Designing a nanobody against a FeoA-like domain

This site on the ferrous iron transporter FeoA-like domain-containing protein poses a mixed chemical problem. Nonpolar side chains lie among charged residues and exposed loop backbone, so a binder must cover greasy surface while leaving polar groups with partners or water.

Target sequence: MPLAFAKSGDVLTVIRIGGSPKVRSHLENLGITLGAPITVVQNTPSGIIVNIRDSRVAISMEMANKIFVQ

Starting nanobody: DVQLVESGGGLVQAGGSLRLSCAASGFTIRDSIMYWGRQAPGKGREWVSDIFPGDGKTYYASSVKGRFTISRDNAKNTLYLQMNNLKPEDTALYYCVKPDDSDDVDSDLVWGQGTQVTVSS

A model of the two together, with the target as the first chain:
């Protein structure tokens, strides 16, 4: 499931990262790696706010569509 | 030029089956993550199922698991959704999606126009 479809309060695990190797490296620098737990704080039309390793990260909707979770 | 064209929708009785097709052009479907979404009248968009390149793993929304099967035919560059045991709540515009895999972090999705599925009771 794309992260863009996740709801506030969801606790999810990253199963795949789409996009080019450059995009994947960018997401990995934010802590978004295979097997990483993500808590969805807020989903808005402009983007999604998640909690990763006790840090809040704002992800554009375009990037949220490249992150696959379960 | 990337394009996705859905077909195979229609009117079907509850308990019936349909097979949706998504003809892809401008890229190789084998190498891409692909998914089906749907939108019912007056509702937001809903994720239905995805298929991954490589291992070909598939995932399903809980509402369709066991009834729907996503697959692809790489020779025809086409994505499929087999829908069995259809219910009135499956009534929606169904569309296939290719996540953008460019280096542009701000790039958007490629979407098909969709194919209407209507399930009567």
């Amino acid at each position: 499931m794309p992260l863009a479809f996740a709801k506030s309060g969801d606790v999810l695990t990253v199963i795949r990262i789409g996009g080019s190797p450059k995009v994947r490296s960018h997401l990995e620098n934010l802590g978004i790696t295979l097997g990483a737990p993500i808590t969805v704080v807020q989903n808005t039309p402009s983007g999604i706010i998640v909690n990763i390793r006790d840090s809040r990260v704002a992800i554009s909707m375009e990037m949220a569509n490249k992150i696959f979770v379960q | 030029d990337v394009q996705l064209v859905e077909s195979g929708g229609g009117l079907v009785q509850a308990g019936g089956s349909l097979r949706l097709s998504c003809a892809a052009s401008g890229f190789t479907i084998r190498d891409s993550i692909m998914y089906w979404g749907r939108q019912a009248p007056g509702k937001g968009r809903e994720w239905v199922s995805d298929i991954f390149p490589g291992d070909g793993k598939t995932y399903y929304a809980s509402s369709v698991k066991g009834r729907f099967t996503i697959s692809r035919d790489n020779a025809k560059n086409t994505l499929y959704l087999q829908m069995n045991n259809l219910k009135p709540e499956d009534t929606a515009l169904y569309y296939c999606v290719k996540p953008d895999d460019s280096d542009d972090v701000d790039s958007d999705l490629v979407w098909g126009q969709g194919t209407q599925v209507t399930v009567s009771s």

All structures and binding outcomes here are computed, not measured. Residues are numbered sequentially along each chain, without an antibody scheme. Each candidate makes substitutions in the current lead, initially the starting nanobody, within its binding loops CDR1, CDR2 and CDR3.

1. Binder Asp100, in CDR3, only grazes target Gly19 and Lys66. Would the Asp100 to Ser candidate bind more weakly than the current lead, or more strongly? Prediction: more strongly, most likely. Serine makes the same faint contacts, but binder Pro53 gains a backbone hydrogen bond to target Arg16, and binder Val105 now meets target Val23 and His26. Removing a charge may let this acidic loop settle better. This candidate becomes the current lead.

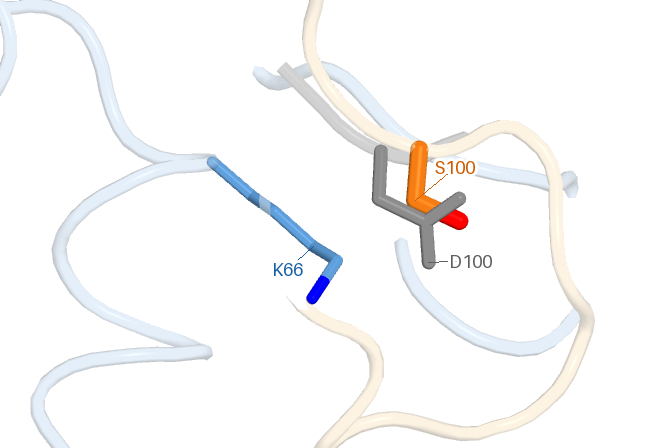
Asp100 to Ser beside target Lys66, with the old side chain gray, the new one orange and the target blue. Throughout, dashed lines are the polar contacts of just the one model drawn; a bond that most other predictions lack is treated as absent in the text.

2. Binder Ser107, in CDR3, makes backbone and side-chain hydrogen bonds with target Lys66. What's the verdict on Ser107 to Gln? Prediction: unfavorable, with weaker binding. Glutamine only brushes that lysine, and contacts with target Arg16, Ser20 and Val23 are lost elsewhere. The longer side chain probably cannot reproduce serine's bonding geometry. Ser107 stays.

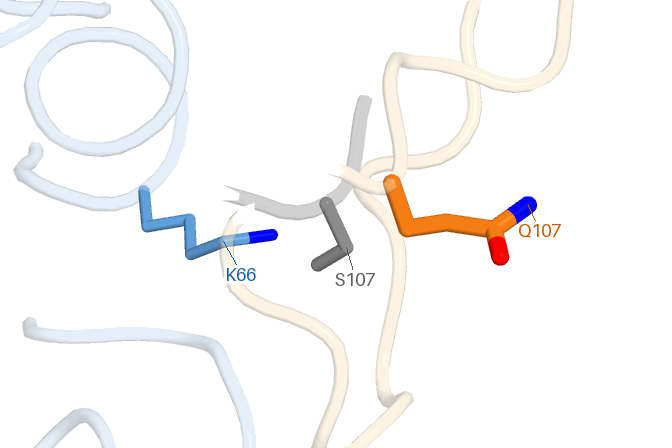
Ser107 to Gln beside target Lys66.

3. In CDR3, Ser102 has a backbone hydrogen bond to target Ser20, Ser107 bonds to target Lys66, and Leu109 rests on target Asn65. Would adopting Ser102 to Gln, Ser107 to Met and Leu109 to Pro improve the current lead? Prediction: no, a large setback. Proline keeps leucine's contact, but both serines' bonds disappear, and binder Asp103 releases target Ser20 and Lys22. A disrupted polar network is plausible, though no single substitution can be blamed. None is kept.

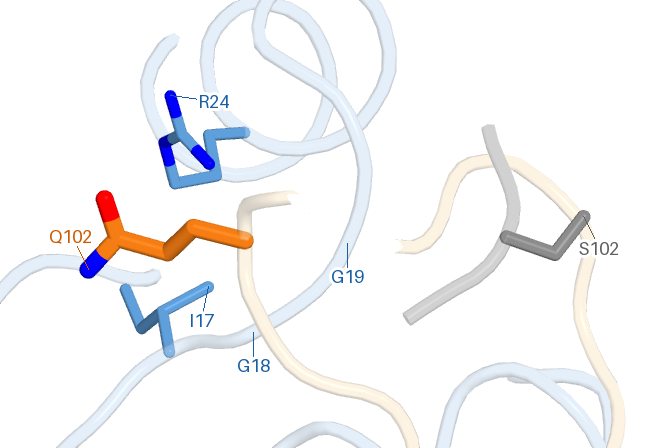
Ser102 to Gln near target Ile17, Gly18, Gly19 and Arg24, with the old binder overlaid on the new pose.

4. Tyr35 in CDR1 covers target Pro2, Phe5 and Phe68. In CDR3, Val105 meets target Val23, His26 and Met63, while Asp106 lies near target Glu62. How does binding shift, if at all, with Tyr35 to Met, Val105 to His and Asp106 to Arg? Prediction: sharply downward. Methionine retains only target Pro2, histidine just skims target Glu62, and arginine finds no stable partner. Lost packing at two patches probably contributes. The current lead stands.

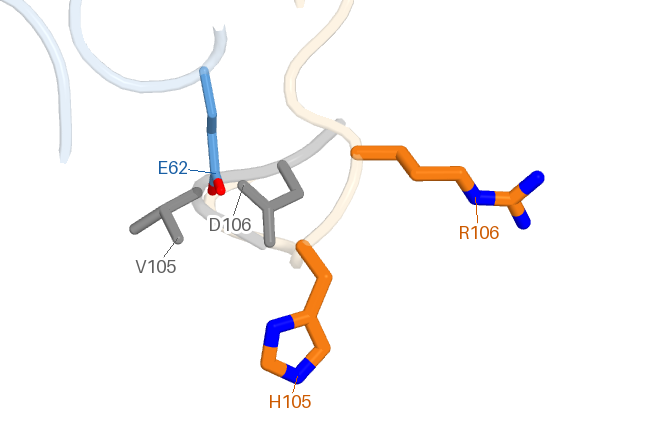
Val105 to His and Asp106 to Arg near target Glu62, with the old binder overlaid on the new pose.

5. Binder Val105 sits against the target's helical residues Val23, His26 and Met63, with a backbone hydrogen bond to target Lys66. What's the binding verdict on Val105 to Phe? Prediction: indifferent, with no real change. The ring keeps the packing and reaches target Lys22, but the hydrogen bond goes, so gain and loss may cancel. Valine stays.

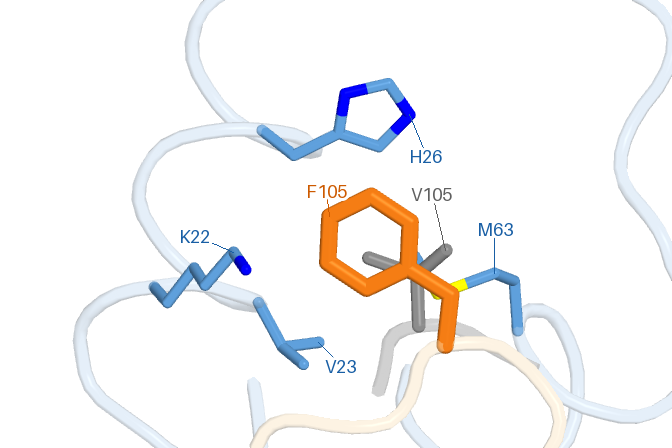
Val105 to Phe among target Lys22, Val23, His26 and Met63.

6. Asp50 in CDR2 hydrogen-bonds to the backbone of target Met1. In CDR3, Asp103 engages target Ser20 and Lys22, and Asp108 grazes target Asn65. Do Asp50 to Leu, Asp103 to Gln and Asp108 to Gln confer improved recognition? Prediction: no, recognition worsens greatly. No reliable binding arrangement emerges, so new contacts cannot be read. Leucine's side chain cannot hydrogen-bond, which may matter, but the cause is unresolved. The candidate is dropped.

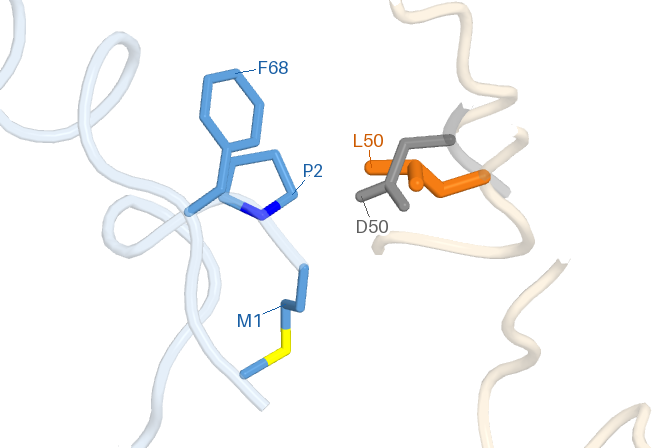
Asp50 to Leu near target Met1, Pro2 and Phe68.

7. Binder Asp106 lies close to another negative charge, target Glu62. Would the Asp106 to Lys candidate bind more weakly than the current lead, or more strongly? Prediction: more weakly, most likely. Lysine scarcely reaches the glutamate and forms no salt bridge, while contacts with target Arg16, Ser20 and Val23 lapse. The long, positive side chain may unsettle the loop. Asp106 remains.

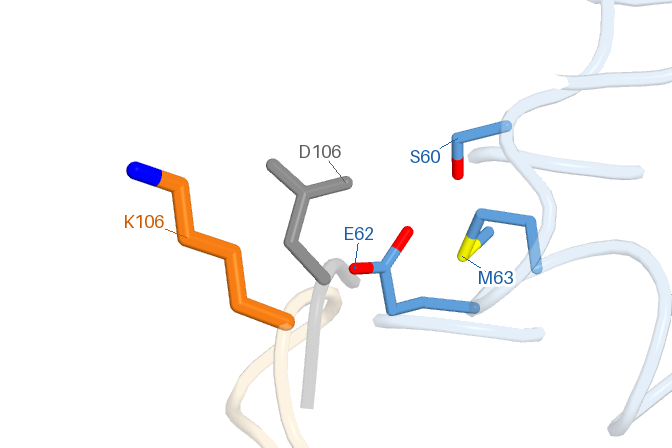
Asp106 to Lys near target Ser60, Glu62 and Met63.

8. In CDR2, Phe52 lies against target Ile15, Arg16 and Phe68, and Asp55 forms a salt bridge with that arginine. Binder Asp103 holds target Ser20 and Lys22. What's the verdict on Phe52 to Trp, Asp55 to Pro and Asp103 to Leu? Prediction: unfavorable, with much weaker binding. The modelled complex is too uncertain to assign contacts. Losing two interacting carboxylates could be responsible, as could crowding by the larger ring. Nothing carries forward.

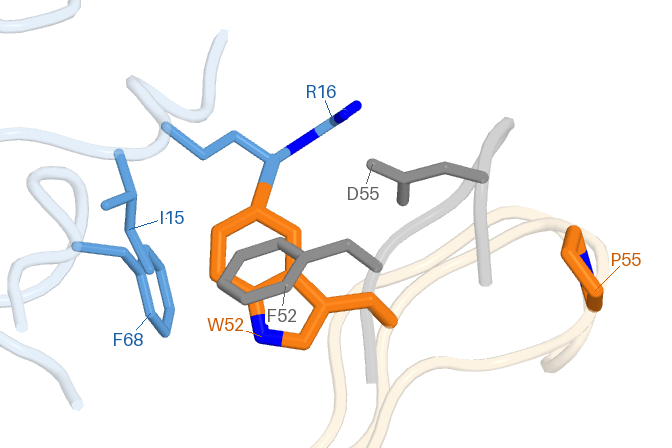
Phe52 to Trp and Asp55 to Pro near target Ile15, Arg16 and Phe68.

9. Binder Pro99, at the start of CDR3, rests on target Phe68. Would swapping the current lead for the Pro99 to Val candidate improve binding? Prediction: yes, an improvement. Valine touches both target Lys66 and Phe68, and binder Asp50 also reaches that phenylalanine. Binder Ser100 and Asp101 now pair backbone to backbone with target Gly19 and Ser20, suggesting that removing proline's constraint helps the loop align. This becomes the current lead.

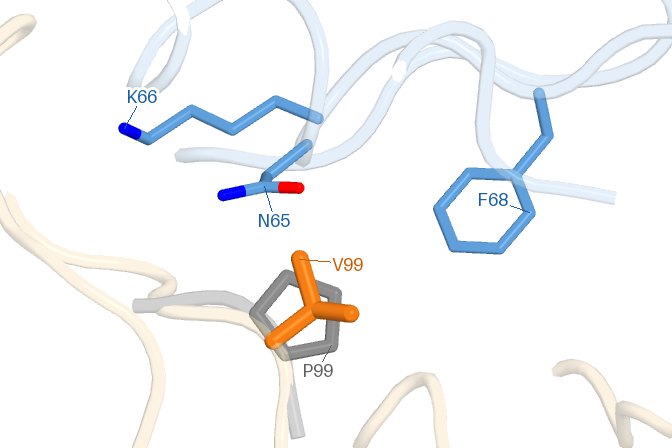
Pro99 to Val beside target Asn65, Lys66 and Phe68.

10. Binder Tyr35 spans target Pro2, Phe5 and Phe68. How does binding shift, if at all, with Tyr35 to Val? Prediction: it shifts far downward. Valine barely reaches target Pro2, and packing against target Ile15 and Lys66 is lost elsewhere. Being nonpolar is apparently insufficient here without the ring's reach and breadth. Tyrosine is retained.

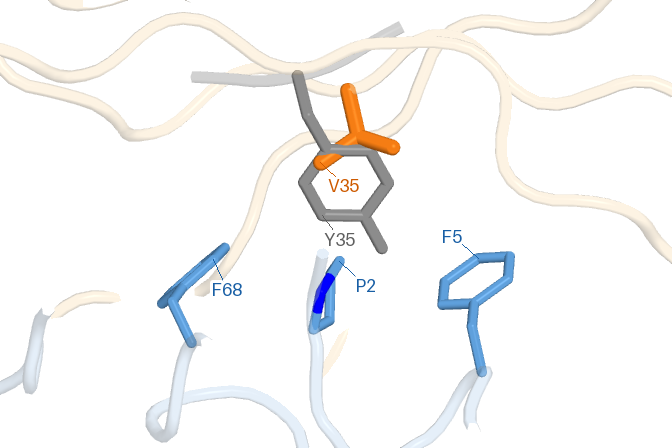
Tyr35 to Val near target Pro2, Phe5 and Phe68.

11. Binder Asp101, in CDR3, shares a main-chain hydrogen bond with target Ser20. What's the binding verdict on Asp101 to Ile? Prediction: unfavorable, meaning weaker binding. Isoleucine leans on target Gly18 and gains a backbone hydrogen bond to target Arg24, but both it and binder Ser102 let go of target Ser20. The new contacts seem not to repay the broken pairing. Asp101 stays.

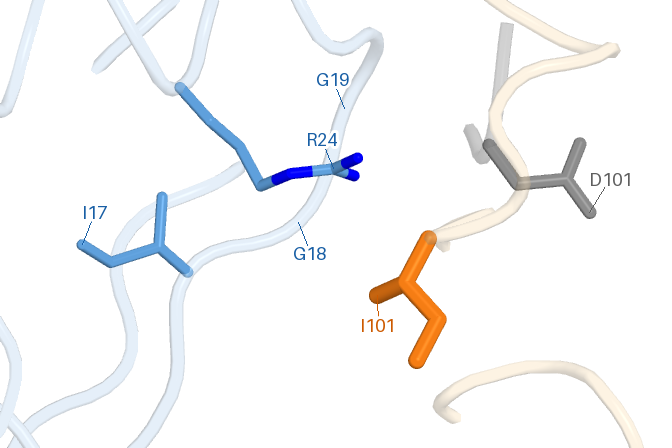
Asp101 to Ile near target Ile17, Gly18, Gly19 and Arg24, with the old binder overlaid on the new pose.

12. Binder Val105 still contacts target Val23, His26, Met63 and Lys66. Does Val105 to Thr confer improved recognition of the target? Prediction: no, recognition worsens. Threonine makes no lasting contact, and binder Ser107 loses its bonds to target Lys66, which instead forms a salt bridge with binder Asp108. Threonine resembles valine in shape, so its hydroxyl probably suits this largely nonpolar patch poorly. The substitution is discarded.

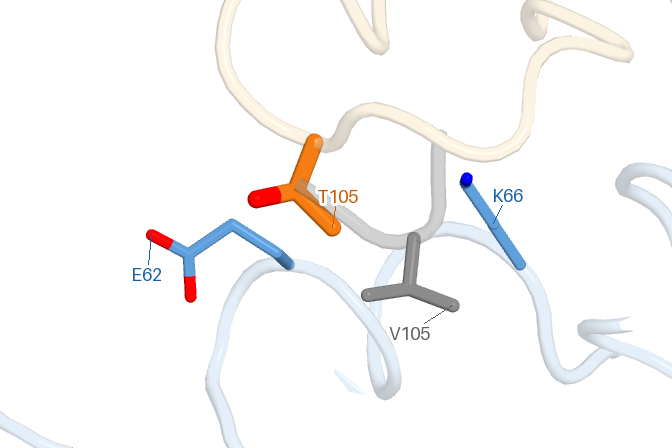
Val105 to Thr with target Glu62 and Lys66, the old binder overlaid on the new pose.

13. In the current lead, Asp106 only skims target Glu62. Would the Asp106 to His candidate bind more weakly, or more strongly? Prediction: probably neither; roughly equal. Histidine is just as loosely engaged, although binder Ser102 loses its main-chain pairing with target Ser20. This side chain seems to contribute little directly. The current lead is unchanged.

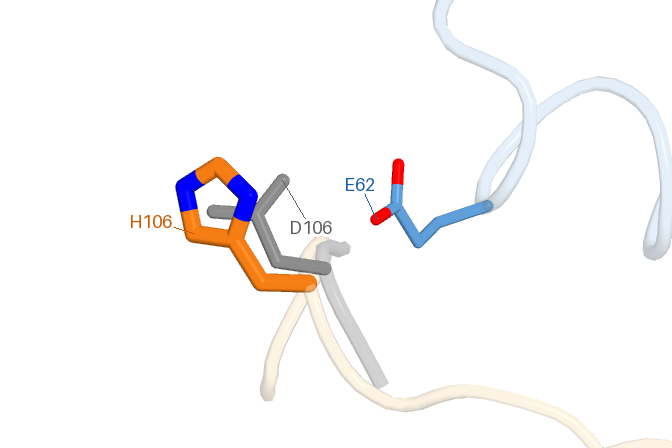
Asp106 to His beside target Glu62.

14. In CDR2, Asp50 contacts target Met1 and Phe68, and Tyr59 rests on target Ile15. Binder Val105 occupies the helical patch. What's the verdict on Asp50 to Tyr, Tyr59 to Phe and Val105 to Tyr? Prediction: unfavorable, with far weaker binding. The new residues keep most of the old partners, but the bond from position 105 to target Lys66 goes. Binder Tyr35 also loses target Pro2 and Phe5, and binder Phe52 loses target Ile15. Added bulk may displace these rings, though the substitutions cannot be separated. All are dropped.

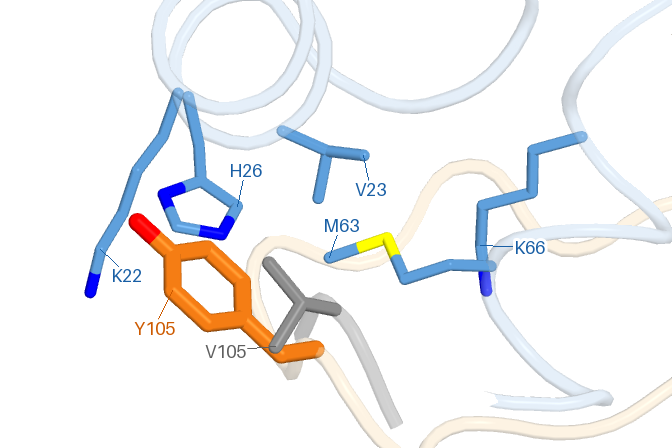
Val105 to Tyr among target Lys22, Val23, His26, Met63 and Lys66.

15. Binder Phe52 covers the target's strand residues Ile15, Arg16 and Phe68. Would switching to the Phe52 to Val candidate improve binding? Prediction: no, a setback. Valine touches only the arginine, which gains contact with binder Ile33 but loses its bonds to binder Pro53 and Asp55. The ring probably both covers nonpolar surface and helps position that arginine. Phe52 stays.

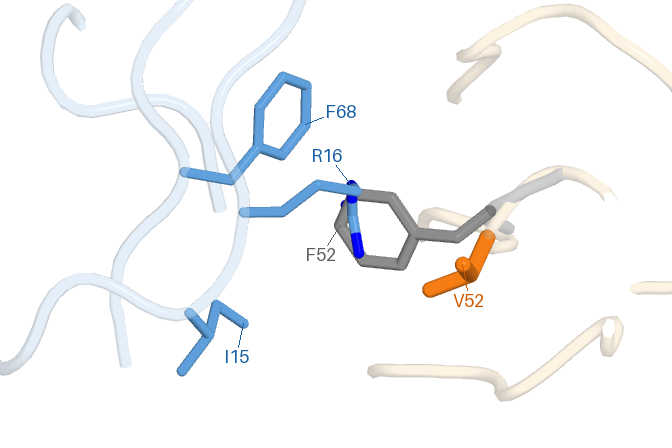
Phe52 to Val near target Ile15, Arg16 and Phe68.

16. Pro53 in CDR2 has a backbone hydrogen bond to target Arg16, binder Val105 fills the helical patch, and binder Leu109 meets target Asn65. How does binding shift, if at all, with Pro53 to Ala, Val105 to Ile and Leu109 to Pro? Prediction: it shifts upward. All three positions keep their contacts, and isoleucine also reaches target Leu27. Fuller nonpolar packing may explain the gain, but either accompanying substitution could contribute. All three enter the current lead.

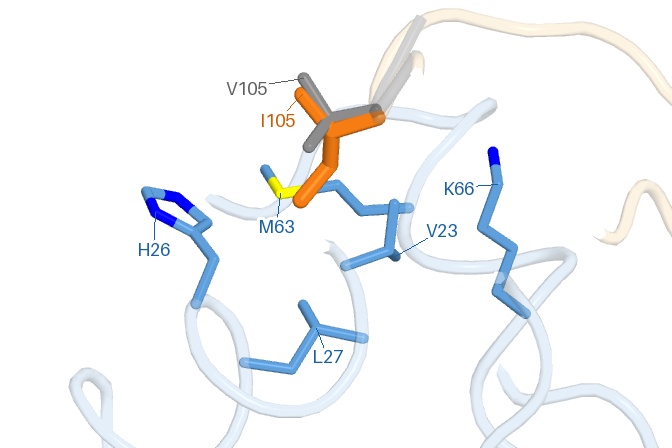
Val105 to Ile among target Val23, His26, Leu27, Met63 and Lys66.

17. Binder Ile105 lies against target Val23, His26, Leu27 and Met63, while binder Asp106 and Asp108 sit near the like-charged target Glu62. What's the binding verdict on Ile105 to Phe, Asp106 to Phe and Asp108 to Pro? Prediction: indifferent, with no real change. Phe105 trades target Leu27 for Lys22, Phe106 meets target Ser60, and Pro108 grazes target Glu62. Binder Tyr35 gains a hydrogen bond to target Asn65, but main-chain pairing with target Ser20 is lost, perhaps offsetting the new contacts and reduced repulsion. The current lead stands.

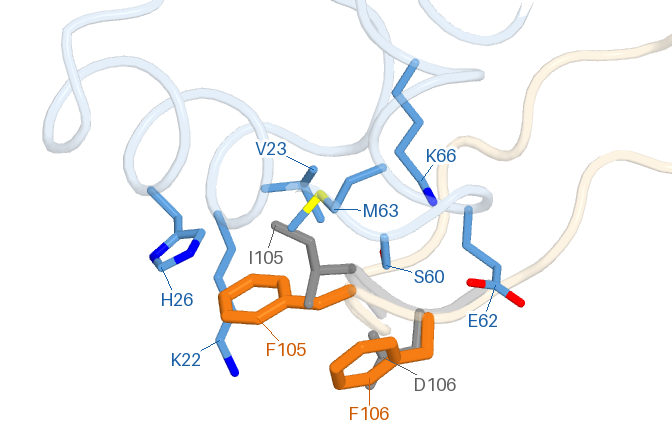
Ile105 to Phe and Asp106 to Phe near target Lys22, Val23, His26, Ser60, Glu62, Met63 and Lys66.

The best design overall is candidate 16, predicted to bind far better than the start, with a confidently modelled interface. It carries Pro53 to Ala, Pro99 to Val, Asp100 to Ser, Val105 to Ile and Leu109 to Pro.

Final sequence: DVQLVESGGGLVQAGGSLRLSCAASGFTIRDSIMYWGRQAPGKGREWVSDIFAGDGKTYYASSVKGRFTISRDNAKNTLYLQMNNLKPEDTALYYCVKVSDSDDIDSDPVWGQGTQVTVSS

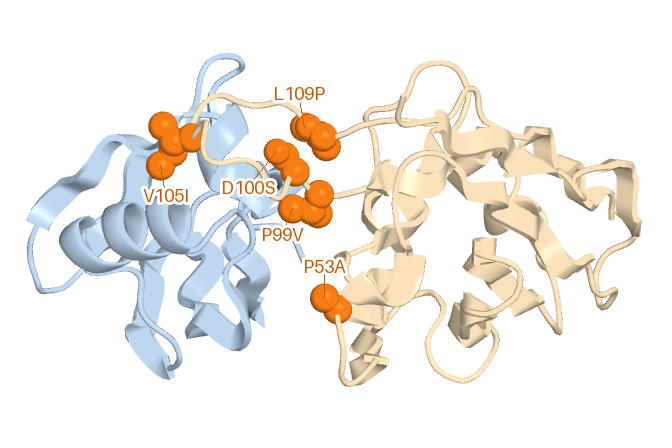
The final complex, with the target pale blue, the binder pale orange and side chains that differ from the start as orange spheres.

The predictions favor aromatic rings at binder positions 35 and 52, covering target Pro2, Phe5, Ile15 and Phe68 with support from binder Ile33, Trp47 and Tyr59. For the helical patch they favor a nonpolar residue at binder position 105: isoleucine appears in the best design, while valine and phenylalanine perform about equally.

They also favor binder Val99 and Ser100, with the CDR3 backbone paired to target Gly19 and Ser20, and a small polar Ser107 facing target Lys66. Binder Asp50, Asp55 and Asp103 make polar contacts that seem worth keeping, although none is tested alone.

The predictions argue against shrinking the aromatic anchors, making binder position 105 polar, lengthening position 107 or placing isoleucine at 101. They also discourage lysine at binder position 106, however inviting the nearby target Glu62 looks.